Scientist: The target is a STAS domain-containing protein from Thalassotalea euphylliae: MFKAHCDYEISISDSIMYTTMRGVWNVEGVQQYFEDIKLKAEFVRHQPWVRIADTLEFEGGAMELMDALKEIQAWSLSNNCRYLFLVAPKPMNKTILDMHQATYENMKYVYSMEEAVSQAKAILKEK

The starting design is an 88-residue minibinder: GLKEIADMIDEVEDLVKEAEKEVYSPNAKRVIKHTTDRLDDLLFAVEDAKRNAPPEDAEELQKLIEKVNALLKRFVPLIDEYRYQITQ

Predicted starting complex, target first:
Amino acid sequence: MFKAHCDYEISISDSIMYTTMRGVWNVEGVQQYFEDIKLKAEFVRHQPWVRIADTLEFEGGAMELMDALKEIQAWSLSNNCRYLFLVAPKPMNKTILDMHQATYENMKYVYSMEEAVSQAKAILKEK
Amino acid sequence: GLKEIADMIDEVEDLVKEAEKEVYSPNAKRVIKHTTDRLDDLLFAVEDAKRNAPPEDAEELQKLIEKVNALLKRFVPLIDEYRYQITQ
Repeated sequence: MFKAHCDYEISISDSIMYTTMRGVWNVEGVQQYFEDIKLKAEFVRHQPWVRIADTLEFEGGAMELMDALKEIQAWSLSNNCRYLFLVAPKPMNKTILDMHQATYENMKYVYSMEEAVSQAKAILKEK
Repeated sequence: GLKEIADMIDEVEDLVKEAEKEVYSPNAKRVIKHTTDRLDDLLFAVEDAKRNAPPEDAEELQKLIEKVNALLKRFVPLIDEYRYQITQ
């Protein structure tokens, strides 16, 4: 299997990395996303930063996807990321994460982008 | 309310039974997606009930939650398999 299945966008503003995830993904897709995150993080990783992932249209993937996504957050925390906010996950995806006890360190679900941005700014002011 | 949640559980149980039969069939996309959508709706309704149910309904709500959890244990492996199949 060589083809990544993923659909995402990444942008950075004011020490916040914004990502949008869409559709059903495979592990190769998560690996492609992770490489792009590492490249973009060069603009922020030398100071505190926060990641906000819009998951409204994200439809998940097979179970092995969870370990790959955890690796992204583990790397991020080792590179000055302070928190991950997941915005508006579909209930089944949130439930699957909870059933697998996939609690990631310094991660939480929020209902809106406004809430995510407000909390990210509060975290960044603490530095 | 709780009657609506109980009715949705009955509907979702039928959909999960259909998904168990169809996950490897040409109908898998339709059945898995429809069941997932209805489970999303059911889970929203359960969350609303958790916030808003009066204390006298708590025991019945807990029984309904247990039924939803049982359906999830049956369905999650099917959605995992389907999502794997379509991303090869």

Where do they meet?

Colleague: The binder's second and third helices cover the target's Pro91, Met92, Thr95, Ile96 and Met99, a largely hydrophobic helical patch. The third helix and the tail also reach the target's Glu59 to Met63 stretch and its Val24 to Asn26 loop. Every structure and effect on binding here is computed, not measured.

Scientist: The first step is D40M. The binder's Asp40, in helix 2, touches target Pro91 and Met92 and hydrogen-bonds to the Met92 backbone. What happens?

Colleague: Predicted affinity is far lower, and no reliable binding pose emerges. Methionine cannot replace that hydrogen bond, which probably helps position the helix.

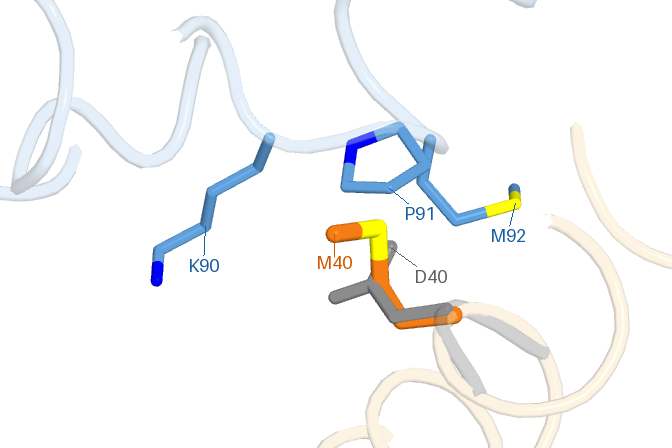
D40M is overlaid on the earlier pose near target Pro91 and Met92, with the old side chain gray, the new one orange and target residues blue. Here and below, any dashes link polar atoms that lie close in one sampled model; only those that persist from model to model count as bonds in the text.

Scientist: What about L72D/V76L in helix 3? Leu72 rests on target Met92 and Thr95, and Val76 on Ile96 and Met99.

Colleague: The pair has far lower predicted affinity, with no trustworthy placement. Burying a charge in that patch is a plausible cause, though the two mutations aren't separated.

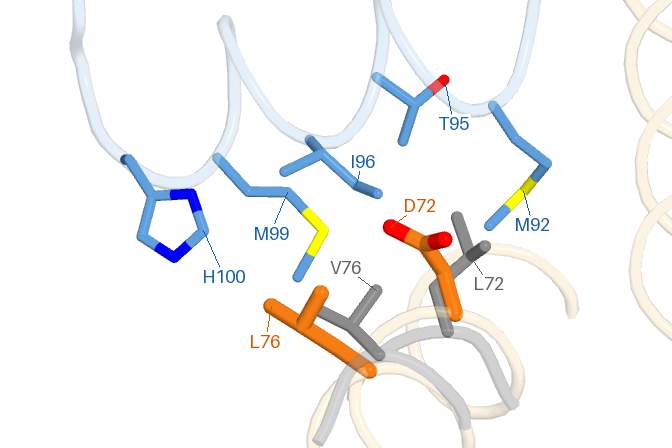
L72D/V76L is overlaid on the earlier pose beside target Met92, Thr95, Ile96 and Met99.

Scientist: And L72F/V76S, at the same two positions?

Colleague: Again predicted affinity is far lower and the pose uncertain. Phenylalanine may crowd the site, serine may give up hydrophobic contact, or both.

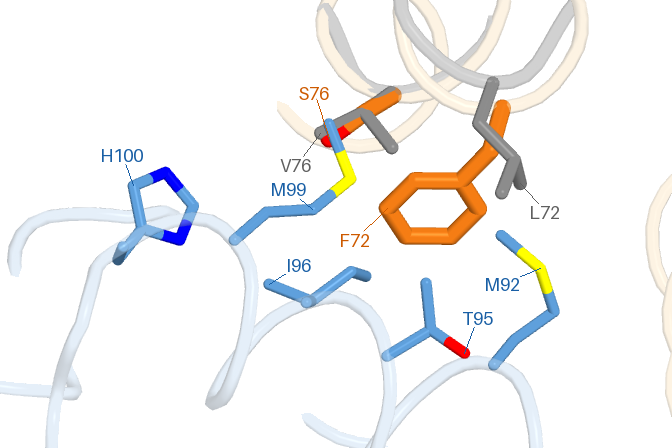
L72F/V76S is overlaid on the earlier pose beside target Met92, Thr95, Ile96 and Met99.

Scientist: Further along helix 3, Asp80 touches target Met63. What does D80W do?

Colleague: It gives higher predicted affinity and becomes the running best. Tryptophan spreads across target Ala62, Met63, Met66 and Ile96, a nonpolar surface that likely suits a broad ring better than a short acid. Elsewhere, binder Arg83 gains a hydrogen bond to the target's Gly61 backbone, while Asp40 stops packing against Met92.

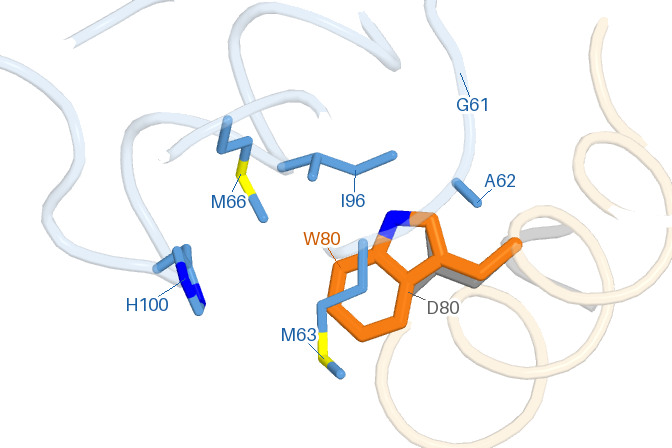
D80W is shown with target Ala62, Met63, Met66 and Ile96.

Scientist: With Trp80 in place, consider K33Q/T87V. Lys33 in helix 2 has no lasting target contact. Thr87 in the tail meets target His5, Val24, Trp25 and Asn26, and its backbone hydrogen-bonds to Asn26.

Colleague: Predicted affinity falls far below the running best. Val87 keeps the other contacts but loses His5 and the hydrogen bond, and packing shifts along helix 3. Threonine's hydroxyl may help seat the tail, although a contribution from K33Q can't be excluded.

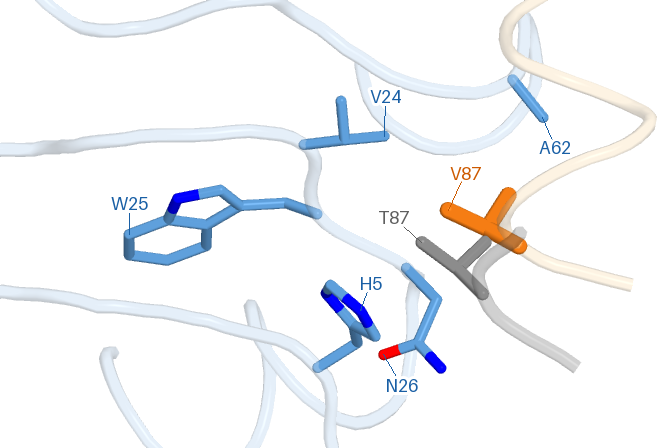
T87V is shown with target His5, Val24, Trp25 and Asn26.

Scientist: How about Q62E/W80N? The binder's Gln62, in helix 3, makes no stable contact, while Trp80 covers the surface around target Met63.

Colleague: That lowers predicted affinity. Asn80 keeps target Ala62 and Met63 and hydrogen-bonds to the Met63 backbone, but no longer reaches Met66 or Ile96. Binder Leu72 also loses target Met99. The new bond apparently doesn't repay the lost packing.

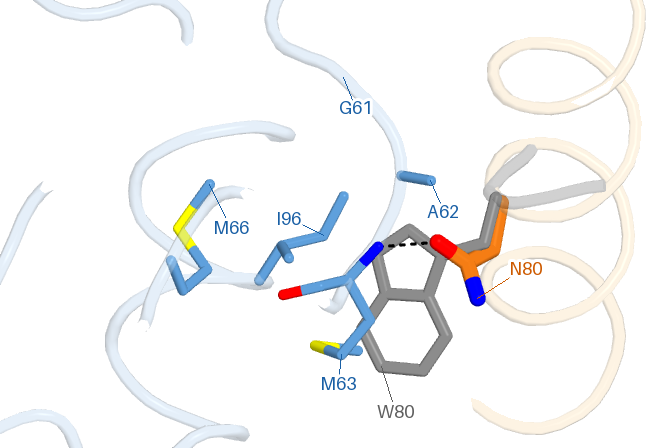
W80N is shown with target Ala62, Met63, Met66 and Ile96.

Scientist: Lys73 in helix 3 only grazes target Met99. What comes of K73N?

Colleague: Predicted affinity is about the same, so lysine stays. Asparagine brushes Met99 just as lightly, which probably explains the indifference.

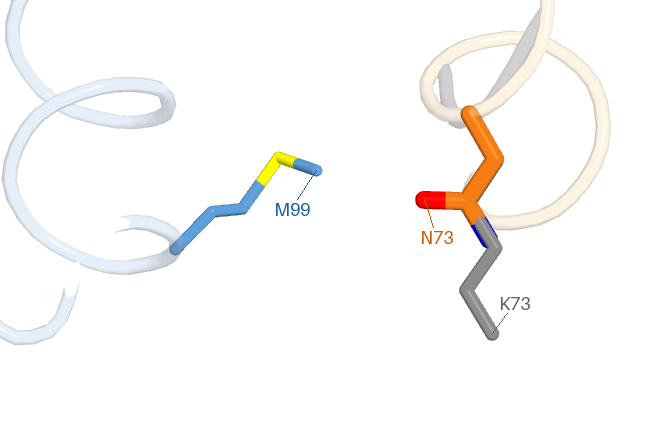
K73N is shown with target Met99.

Scientist: Then L72K, where the leucine now contacts target Met92, Thr95 and Met99?

Colleague: Far lower predicted affinity results, without a dependable pose. This mutation stands alone, so it is firmer evidence that the patch tolerates charge poorly here.

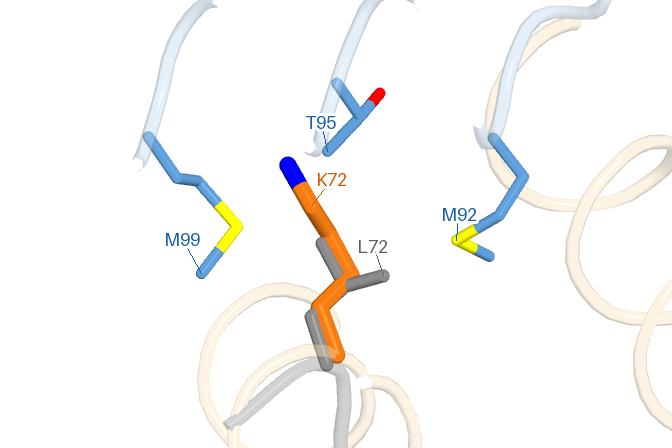
L72K is overlaid on the earlier pose beside target Met92, Thr95 and Met99.

Scientist: Take V76A/R83I, both in helix 3. Val76 touches target Ile96. Arg83 lies against target Val24, Gly60 and Gly61, hydrogen-bonding to Asn93 and the backbones of Glu59 and Gly61.

Colleague: Predicted affinity is much lower, and the binder can't be placed with confidence. Isoleucine lacks arginine's reach and side-chain hydrogen-bond donors, while alanine offers less packing than valine. Either loss could matter.

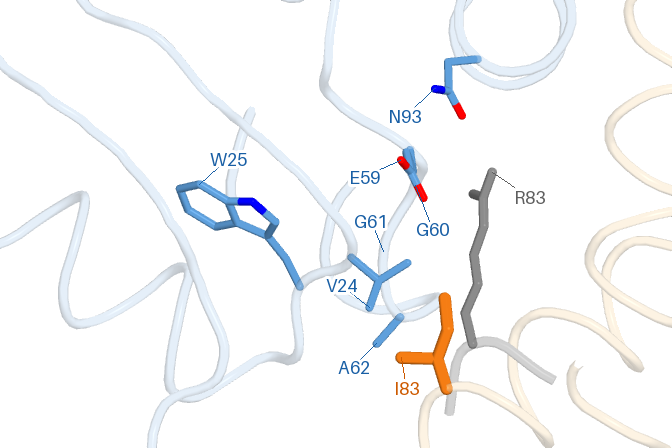
R83I is shown with target Val24, Glu59, Gly60, Gly61 and Asn93.

Scientist: The binder's terminal Gln88 leans on target Phe2. What about Q88L?

Colleague: There is little change in predicted affinity, and it isn't kept. Leu88 trades the Phe2 contact for a hydrogen bond from its backbone to target His5, while binder Tyr84 leaves target Ala62. These changes may cancel out.

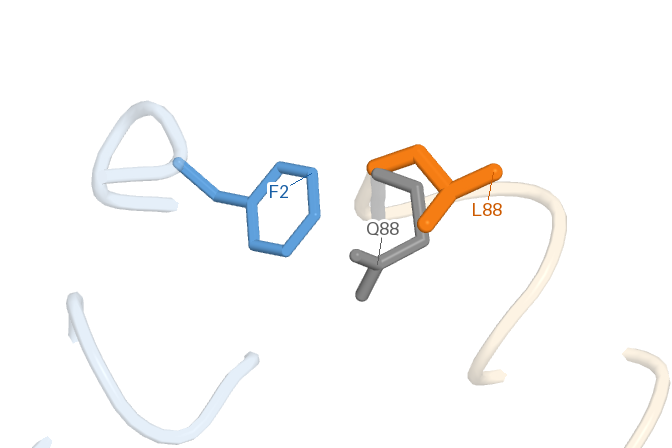
Q88L is shown with target Phe2.

Scientist: In helix 2, Leu39 touches target Met92 and Phe44 touches Pro91. How does L39G/F44W fare?

Colleague: Predicted affinity is higher, and both mutations join the running best. Gly39 hardly reaches Met92, but Trp44 contacts target Tyr111 as well as Pro91, and binder Lys73 settles against target Met99. The larger ring may add useful surface, or glycine may make room despite usually destabilizing helices. Neither can be credited alone.

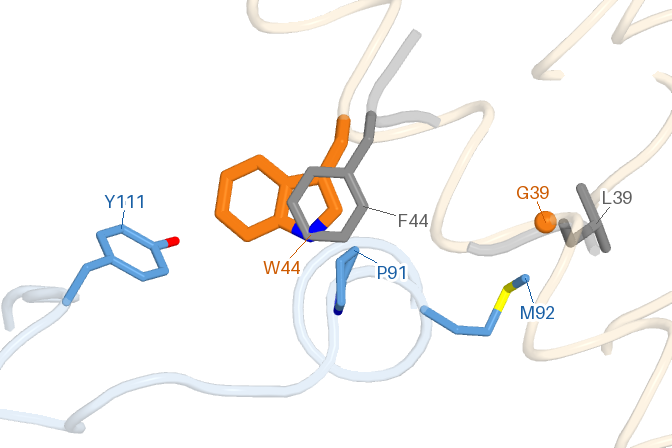
L39G/F44W is shown with target Pro91, Met92 and Tyr111.

Scientist: What does Q62E do by itself, with the binder's Gln62 still making no stable contact?

Colleague: It leaves predicted affinity essentially unchanged and isn't carried forward. Glutamate finds no steady partner either. That points to W80N as the cause of the earlier pair's decline.

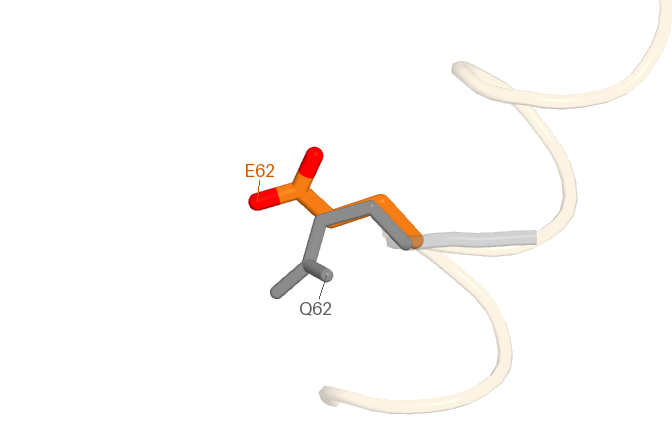
Q62E is shown with no target residue near enough to draw.

Scientist: Ile86, at the end of helix 3, sits against target Val24. And I86L?

Colleague: Predicted affinity comes out lower. Leucine still touches Val24, so the contacts don't explain the difference.

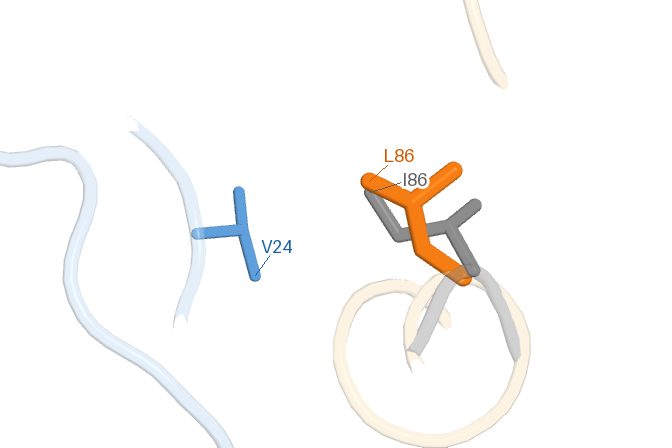
I86L is shown with target Val24.

Scientist: What about V76Y, replacing the valine that meets target Ile96?

Colleague: The variant has far lower predicted affinity. Tyrosine touches more of the target, spanning Met92, Thr95, Ile96 and Met99. But despite some gains elsewhere, binder Trp80 loses target Ala62 and Met66, and Lys73 loses Met99. The bulky ring probably pushes its neighbors out of position.

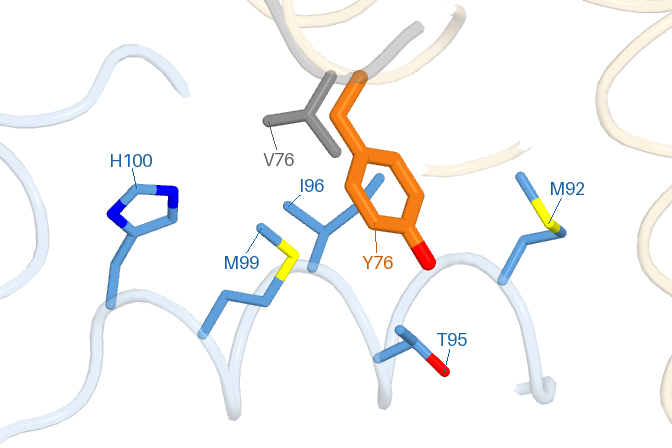
V76Y is shown with target Met92, Thr95, Ile96 and Met99.

Scientist: Binder Asp40 still touches target Pro91 and bonds to the Met92 backbone. What happens with D40Y?

Colleague: Predicted affinity drops steeply, and no convincing pose remains. As with methionine, the likely problem is losing a short hydrogen-bond acceptor that fits beside the backbone.

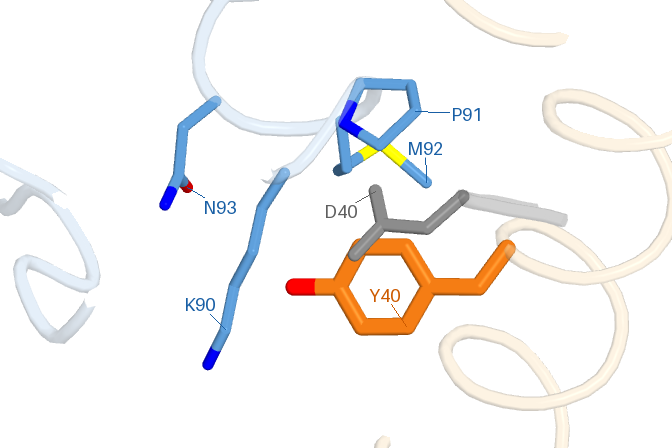
D40Y is overlaid on the earlier pose beside target Lys90, Pro91, Met92 and Asn93.

Scientist: In the running best, Leu72 contacts target Met92 and Met99. How does L72V compare?

Colleague: Its predicted affinity is higher, making it the running best. Valine keeps both methionines and adds Thr95. Binder Asn69 now reaches target Met99, although Thr36 loses Met92. A smaller hydrophobic side chain may let helix 3 sit closer.

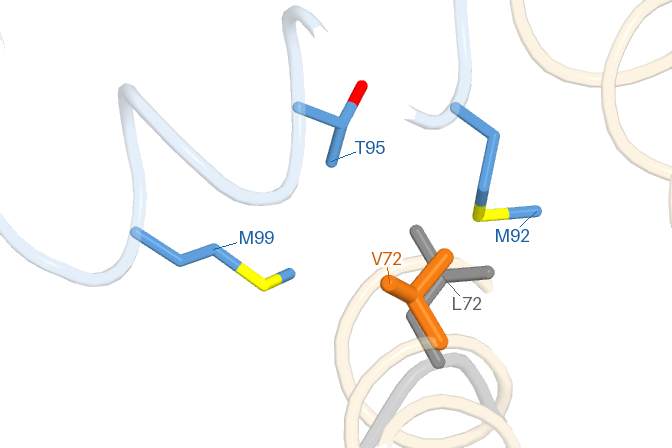
L72V is shown with target Met92, Thr95 and Met99.

Scientist: And N69I, changing that helix 3 asparagine next to target Met99?

Colleague: Predicted affinity holds about level, so asparagine stays. Isoleucine makes no lasting contact, suggesting that this touch on Met99 contributes little.

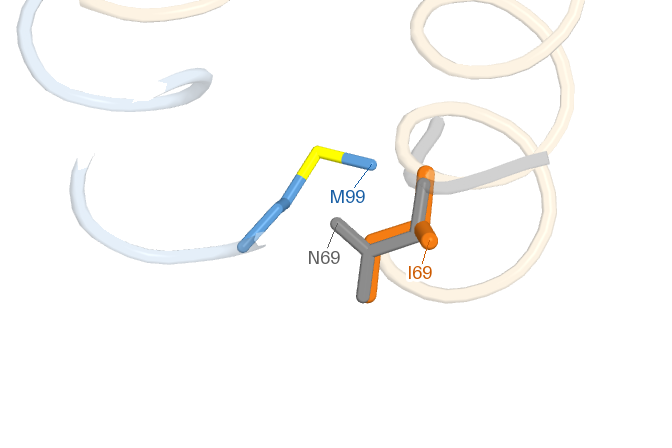
N69I is shown with target Met99.

Scientist: Which design is best overall?

Colleague: The one carrying L39G/F44W/L72V/D80W, with a confidently modelled interface and far higher predicted affinity than the start: GLKEIADMIDEVEDLVKEAEKEVYSPNAKRVIKHTTDRGDDLLWAVEDAKRNAPPEDAEELQKLIEKVNALVKRFVPLIWEYRYQITQ

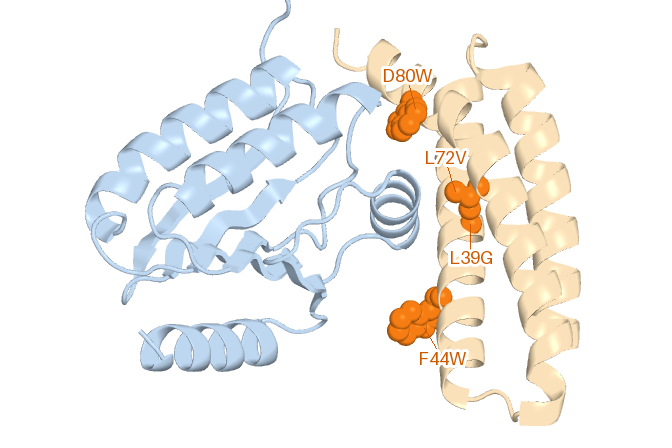
The final complex is shown with the target pale blue, the binder pale orange and side chains that differ from the start as orange spheres.

Scientist: So what does this target want from a binder?

Colleague: The predictions favor compact hydrophobic side chains at binder positions 72 and 76, which join Leu43 and Phe75 on the target's Pro91 to Met99 patch. They favor a large aromatic at 80, reaching target Met63, Met66 and Ile96. Gly39 and Trp44 help as a pair, though neither is among the final design's steady contacts.

Around that packing, they favor keeping the binder's polar anchors: Asp40 for the target's Met92 backbone and, on evidence from paired mutations only, Arg83 for the Glu59 to Gly61 loop and Thr87 for Asn26. Isoleucine is preferred to leucine at 86. They argue against charge at 72, a bulky ring at 76, a small polar residue at 80, and trading the Asp40 hydrogen bond for a larger side chain.